Scientist: How does a small helical binder cover a patch of aromatic and aliphatic side chains while also satisfying the polar groups around it? The target is NAD(P)H-dependent oxidoreductase subunit E from unclassified Candidatus Omnitrophota, or possibly one domain of it.

Target: MNNFNLKELDQDAQKIVAQYDKKHAAVLPLLHLAQSKIGYVTPEAEAWVSRWSEVPVVHVREVVTFYSMFHEKPEGKHHIRFCTGTSCMLLGYKKILDHVKQKIGIENGGVSQDGKYSLEEAECLCACEKAPMMQVGDKYYGPLDEKKVDEILDKLK

Starting 64-residue minibinder: SEEYIREFIRLAALQNARVRRAYRRLMRKGWKNASPEEILRELKKHFKGNPKLMFILDMLLDAV

Computed backbone of the complex, before any changes:
């Protein structure tokens, strides 16, 4: 769970806030920092940002919910959504999904041990997309084969 | 920096259809070379009745 100590970021937070005349301006970079270390925006991170930016926590939460790049649930640095639900593409996806799991080190979903990846198997609602497909962050990829998966994932830092 | 703020203005337009429509209208009127500050001040005129969007725009404006 959330064992990360946000105090470890206080020196970085101080540097961020010092870049601005108004502490309110630091909300976005502070949220980025916290999410980059924890993987998502916890309630503790919202409070921490609230304290450094002097913005009420309710307004920090409004920013988190407004910008889709901020996640309120545990995610890896690169969140992968793999489509498993389209009835017309069932035979093609399982081998590719297993390859993704092996490549990123995730067997039962969740977040990889290094925190770099998270994997969600979703019954796909994108019937107009060619499968097998996956979403990495905000980008969609398909049709997939094992080689294409490698090309996509090897470019991720 | 102003480049960082420009990115978050574009992201706001991606996240919200009303911001997107107002932003696109400004770009069609020739505002693509306007400063982030000028863009934000003009956008705020469209959302005075929306406290959440006004806060977000004010936060971005404070960062300019």
């Amino acid at each position: 769970m959330n064992n990360f100590n946000l105090k470890e970021l206080d020196q970085d937070a101080q540097k961020i806030v010092a870049q601005y005349d108004k502490k309110h301006a630091a909300v976005l970079p502070l949220l980025h920092l916290a999410q980059s270390k924890i993987g998502y925006v916890t309630p503790e991170a919202e409070a921490w940002v609230s304290r450094w930016s002097e913005v009420p926590v309710v307004h920090v939460r409004e920013v988190v919910t407004f910008y889709s790049m901020f996640h309120e649930k545990p995610e890896g640095k690169h969140h992968i959504r793999f489509c498993t639900g389209t009835s017309c593409m069932l035979l093609g996806y399982k081998k590719i999904l297993d390859h993704v799991k092996q490549k990123i080190g995730i067997e039962n979903g969740g977040v990889s041990q290094d925190g770099k990846y998270s994997l969600e198997e979703a019954e796909c609602l994108c019937a107009c997309e060619k499968a097998p497909m996956m979403q990495v962050g905000d980008k969609y990829y398909g049709p997939l084969d094992e080689k294409k998966v490698d090309e996509i994932l090897d470019k991720l830092k | 920096s102003e480049e960082y703020i420009r990115e978050f203005i574009r992201l706001a337009a991606l996240q919200n259809a009303r911001v997107r429509r107002a932003y696109r209208r400004l770009m069609r009127k020739g505002w693509k070379n306007a400063s982030p500050e000028e863009i934000l001040r003009e956008l705020k005129k469209h959302f005075k009745g929306n406290p959440k969007l006004m806060f977000i725009l004010d936060m971005l404006l404070d960062a300019v």

Colleague: All structures and binding effects here are model predictions, not experimental findings. Binder helix 1 lies along target F66 to M69, while helix 4 runs from target F66 past V63 to K22. Each round is compared with the template, the best design so far.

Scientist: How does N16Y/A63P fare against the starting template?

Colleague: About equally, by prediction, so the template stays. Binder N16 touches target F66 and A63 grazes target Y20 and A25; neither replacement holds a steady contact. The pose shifts, and binder Y4 takes over F8's backbone hydrogen bond to target Y67, perhaps compensating.

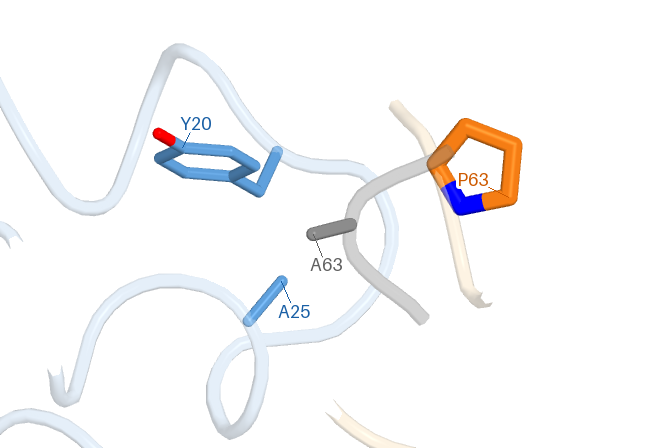
A63P near target Y20 and A25, with the old side chain gray, the new one orange and target residues blue. In every panel, a dashed line is a polar contact in that particular model; the discussion ignores those that don't recur across predictions.

Scientist: Would F8Y/F55D bind more weakly or more strongly?

Colleague: More weakly, the model suggests, and it cannot place the variant reliably. Binder F8 sits against target L28, H32, Y67 and M69, and F55 against target V55, H59 and V63. Burying a hydroxyl or a carboxylate in such places could be costly.

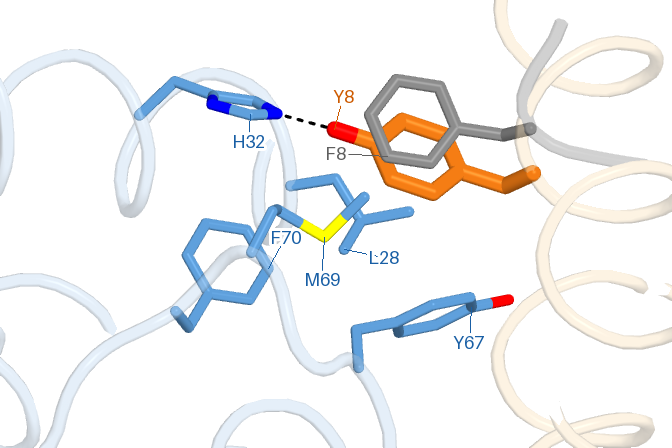
F8Y with target L28, H32, Y67, M69 and F70.

Scientist: Evaluate L11V/Q15L/F55I/I56V: better, worse or equivalent?

Colleague: A far worse predicted binder, with no dependable pose. Leucine cannot make binder Q15's side-chain hydrogen bonds to target S68, and the other mutations shrink side chains covering target V63, F66, Y67 and M69. Any of these could contribute.

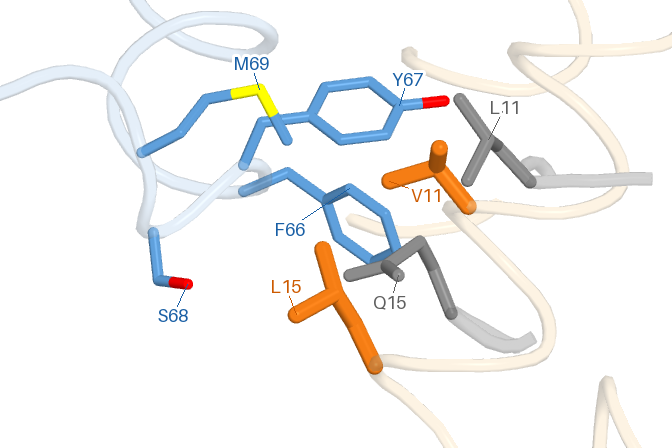
Q15L and L11V with target F66, Y67, S68 and M69.

Scientist: True or false: L11K/L53H binds about as well as the template.

Colleague: False; it is predicted to bind better and becomes the template. Binder L11 lies against target Y67 and M69, whereas K11 lies along target F66 and hydrogen-bonds to its backbone. Lysine's hydrocarbon stem and polar tip may suit that spot. Binder H53 still touches F66, as leucine does. The pose also shifts, with binder Y4 replacing F8 in the backbone bond to Y67, but round 1 shows a similar shift without a gain.

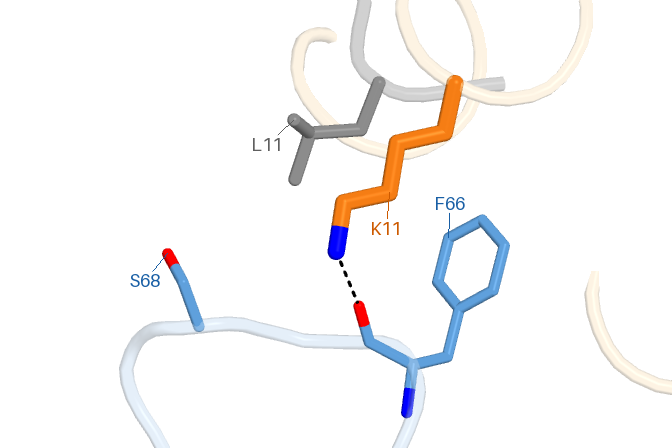
L11K with target F66 and S68, the old binder overlaid on the new pose.

Scientist: Does Y4E/M59I damage binding?

Colleague: It does; predicted binding suffers greatly. Binder E4 keeps tyrosine's contacts with target L28, Y67 and M69, loses F70 and adds a hydrogen bond to H32. Binder M59 rests against target V27, L28 and V63, while isoleucine only skims that area. Packing looks thinner, but the contacts hardly explain so large a drop.

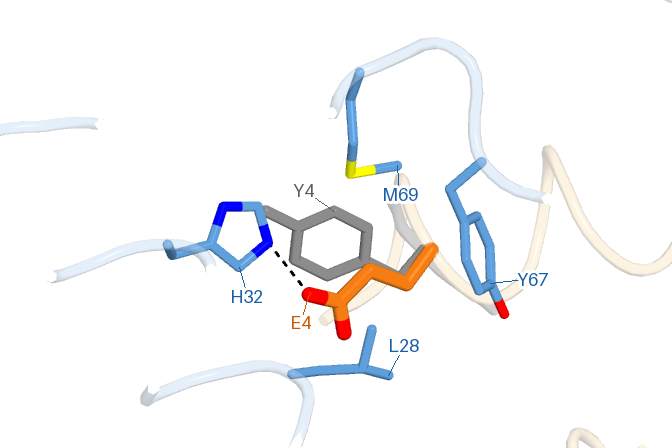
Y4E with target L28, H32, Y67 and M69.

Scientist: Does E7H/K11R/F55Y/L60P tend to improve or spoil binding?

Colleague: It is expected to spoil it badly, and the pose is uncertain. Binder E7's hydrogen bonds to target S68 and K11's to target F66 are both at risk, and proline at 60 may disrupt helix 4.

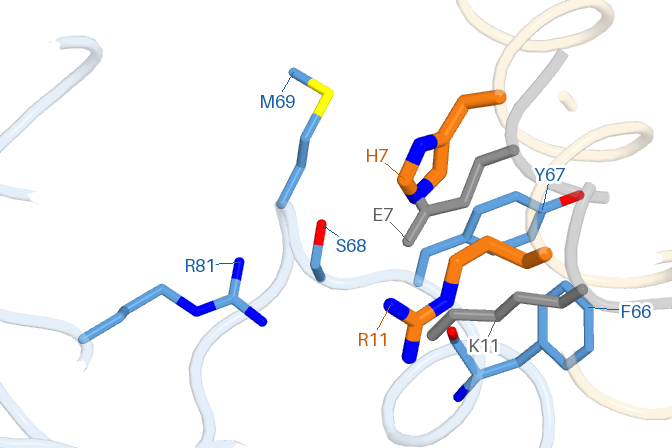
E7H and K11R with target F66, Y67, S68, M69 and R81.

Scientist: How does M59N/A63E compare?

Colleague: Far worse in the predictions, with no trustworthy placement. A short polar amide probably substitutes poorly for binder M59 against target V27, L28 and V63. Glutamate also brings a charge where binder A63 brushes target Y20 and A25.

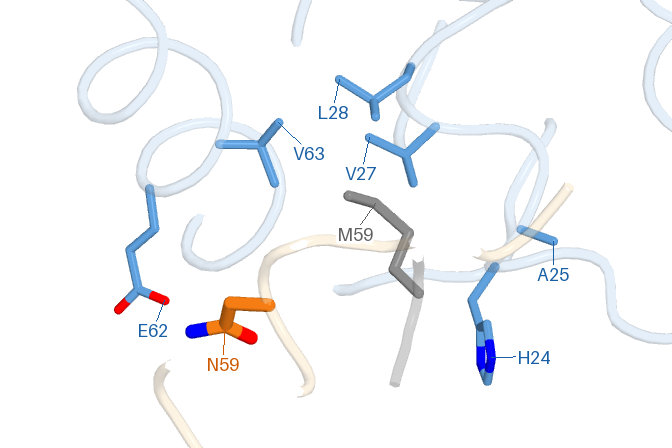
M59N with target H24, A25, V27, L28, E62 and V63.

Scientist: Would L14K/M59I be weaker or stronger?

Colleague: Stronger, as modelled, and it is the new template. Binder position 14 has no lasting target contact with either residue. I59 retains only target V27 from methionine's contacts, while binder A63 settles against target Y20. That scarcely explains the gain, and since M59I also appears in round 5, its accompanying mutation seems to matter.

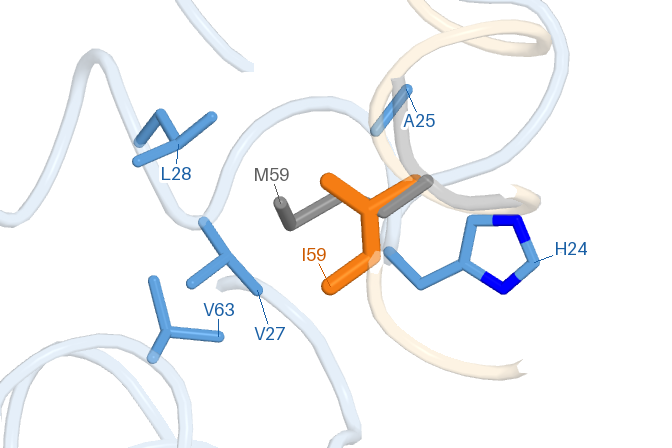
M59I with target H24, A25, V27, L28 and V63.

Scientist: Is K11R/I59V/D62Y/A63D better, worse or equivalent?

Colleague: Much worse by prediction, and its position is unresolved. Binder D62 forms a salt bridge with target K22 and a hydrogen bond with H24, and tyrosine removes the charge. Valine may also fall short of target V27, and aspartate may sit badly against target Y20.

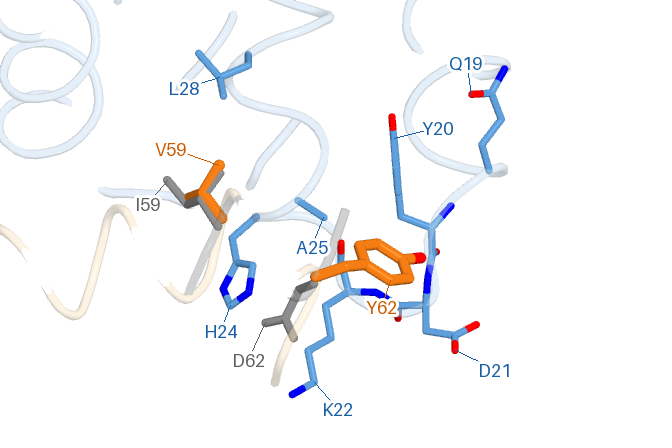
D62Y and I59V with target Q19, Y20, D21, K22, H24, A25 and L28.

Scientist: Y4T/F55Q/I59L/A63W binds about like the template. True or false?

Colleague: False; computed binding is far worse, without a reliable pose. The binder gives up one ring against target L28, Y67 and M69 and another against target V55, H59 and V63. Tryptophan may also crowd target Y20.

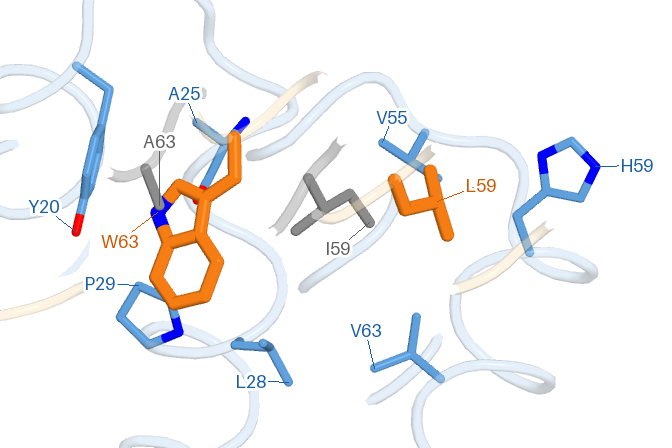
A63W and I59L with target Y20, A25, L28, P29, V55, H59 and V63.

Scientist: Does S1M/E2R/Y4E/K52L harm binding?

Colleague: It doesn't; predicted binding improves, and this becomes the template. Binder M1 reaches target L28 and P29, where serine has no steady contact. E4 keeps tyrosine's contacts, including the backbone bond to target Y67, and adds a hydrogen bond to target H32. Binder position 2 stays clear of the target, L52 keeps target E62 but loses F66, and binder A63 leaves Y20. Methionine may supply nonpolar cover that E4 lacks in round 5, though no mutation is isolated.

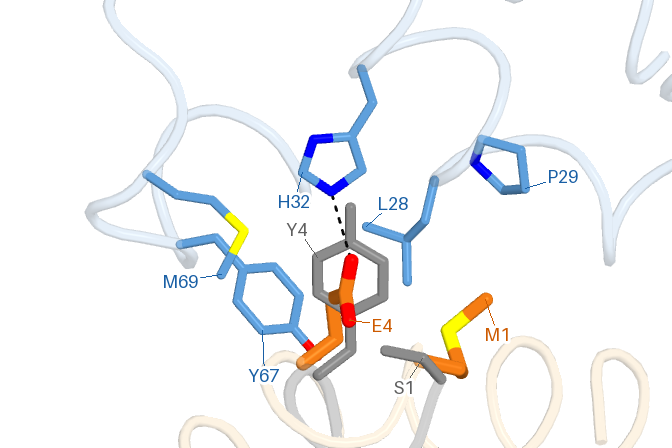
Y4E and S1M with target L28, P29, H32, Y67 and M69.

Scientist: Does E7R/F8A/L60M/D62T help or hurt?

Colleague: It is predicted to hurt severely, leaving the pose in doubt. Binder F8 now lies against target F66, and alanine removes its ring. The binder also loses the carboxylates facing target S68 and K22, so several anchors go at once.

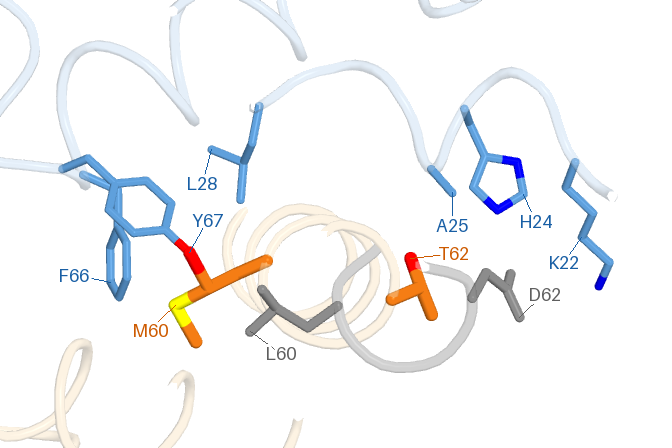
D62T and L60M with target K22, H24, A25, L28, F66 and Y67.

Scientist: How does F8W/D62N fare?

Colleague: Worse, according to the model. Binder W8 still meets target F66, but N62 loses the salt bridge to target K22 and the hydrogen bond to H24. Binder D58 picks up H24 and H53 touches F66, apparently without making up the loss. Asparagine is about aspartate's size, which suggests the charge matters, though tryptophan may share the blame.

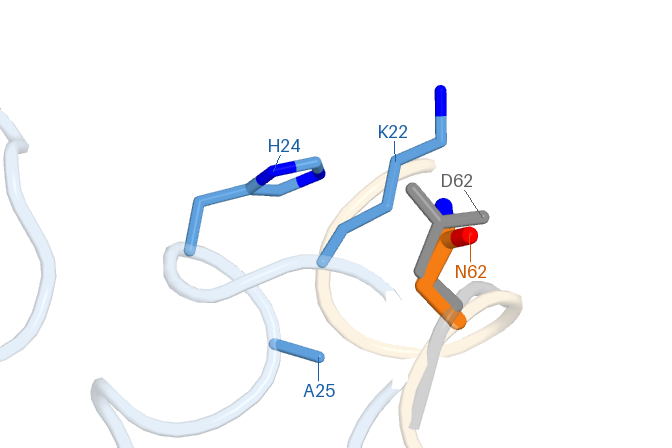
D62N with target K22, H24 and A25.

Scientist: Would F8M/L52K bind more weakly or more strongly?

Colleague: Much more weakly, it is predicted, with no convincing pose. Methionine may cover target F66 less well than a flat ring does. Lysine at binder 52, beside target E62, is present in earlier templates, so suspicion leans toward F8M.

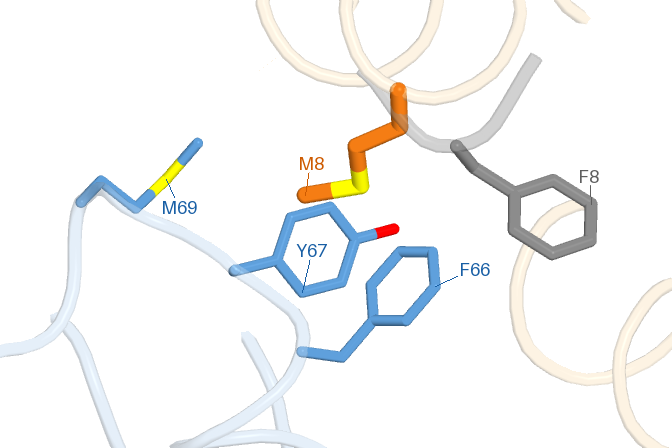
F8M with target F66, Y67 and M69.

Scientist: Evaluate F8Y/I59W.

Colleague: A far worse binder in the model, which cannot settle on a placement. Tryptophan may be too bulky where binder I59 meets target V27, and tyrosine adds a hydroxyl near target F66. F8Y also features in round 2's decline, again with a partner.

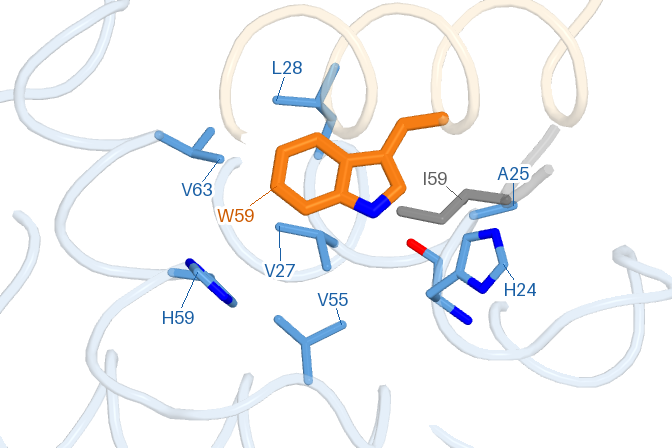
I59W with target H24, A25, V27, L28, V55, H59 and V63.

Scientist: True or false: E7T/L60V matches the template.

Colleague: False; it is expected to bind worse. Binder T7 keeps contact with target Y67 but loses glutamate's hydrogen bonds to S68, probably because it is too short. V60, like leucine, only brushes target L28 and Y67, and binder I59 gains target H24. The lost bonds are the likeliest cause.

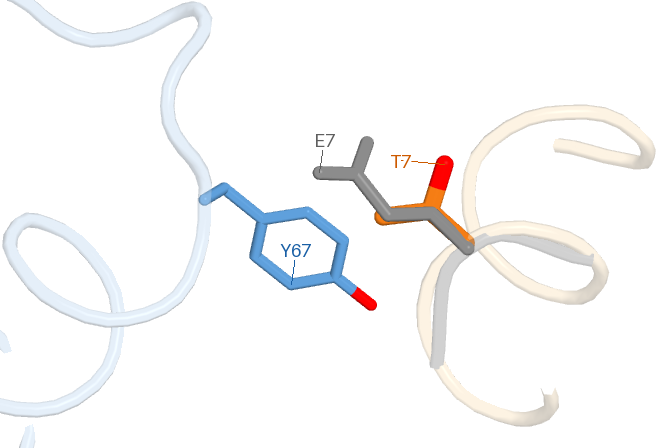
E7T with target Y67.

Scientist: Does E4R/F8E/F55H/L60Q damage binding?

Colleague: It does, heavily, in the predictions, and no pose is credible. Arginine reverses the charge facing target H32, glutamate replaces the ring against target F66, and histidine is more polar against target V55 and V63. Each is a plausible liability.

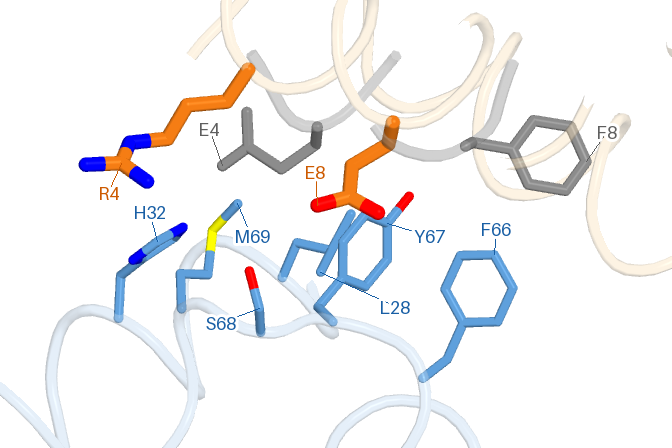
F8E and E4R with target L28, H32, F66, Y67, S68 and M69.

Scientist: Does L52P/I56L improve or spoil binding?

Colleague: It is predicted to spoil it greatly. Binder P52 loses leucine's contact with target E62. L56 keeps isoleucine's contacts with target F66 and Y67 and adds V63, and binder H53 gains F66. These contacts explain little; proline may distort helix 4.

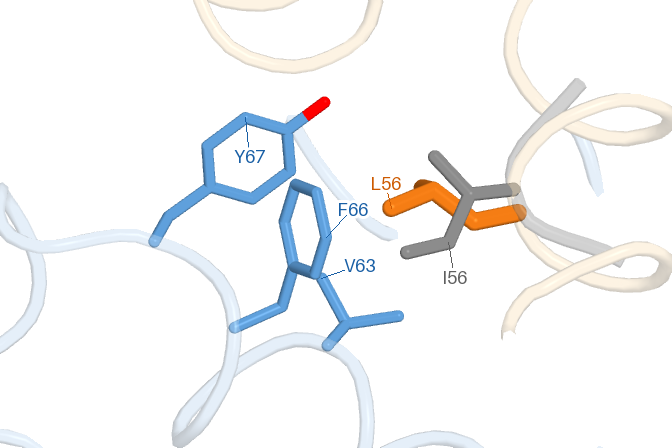
I56L with target V63, F66 and Y67.

Scientist: Which design is best overall?

Colleague: The round 11 template, carrying S1M/E2R/Y4E/L11K/L14K/K52L/L53H/M59I. It is predicted to bind far better than the starting design, with a confidently modelled interface.

Final design: MREEIREFIRKAAKQNARVRRAYRRLMRKGWKNASPEEILRELKKHFKGNPLHMFILDILLDAV

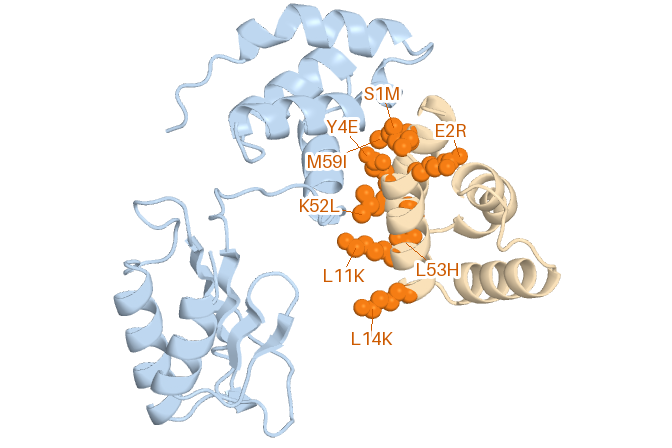
The final complex, with the target pale blue, the binder pale orange and side chains that differ from the start as orange spheres.

Scientist: What does this target want from a binder?

Colleague: The predictions favor a nonpolar core: binder F8 and I56 against target F66, F55 against target V55, H59 and V63, and I59 against target V27, with M1 covering target L28 and P29 and L52 beside target E62. Around it they favor polar side chains that reach a partner: binder E4 to target H32, E7 to S68, K11 to the F66 backbone, and D62 to K22 and H24.

They disfavor replacing the phenylalanines at binder 8 and 55, losing the carboxylates at 7 and 62, putting polar or very bulky residues at 59, and placing proline at 52 or 60. Every round combines mutations, so these preferences are inferences, and Y4E and M59I show how the same mutation can accompany either a gain or a loss.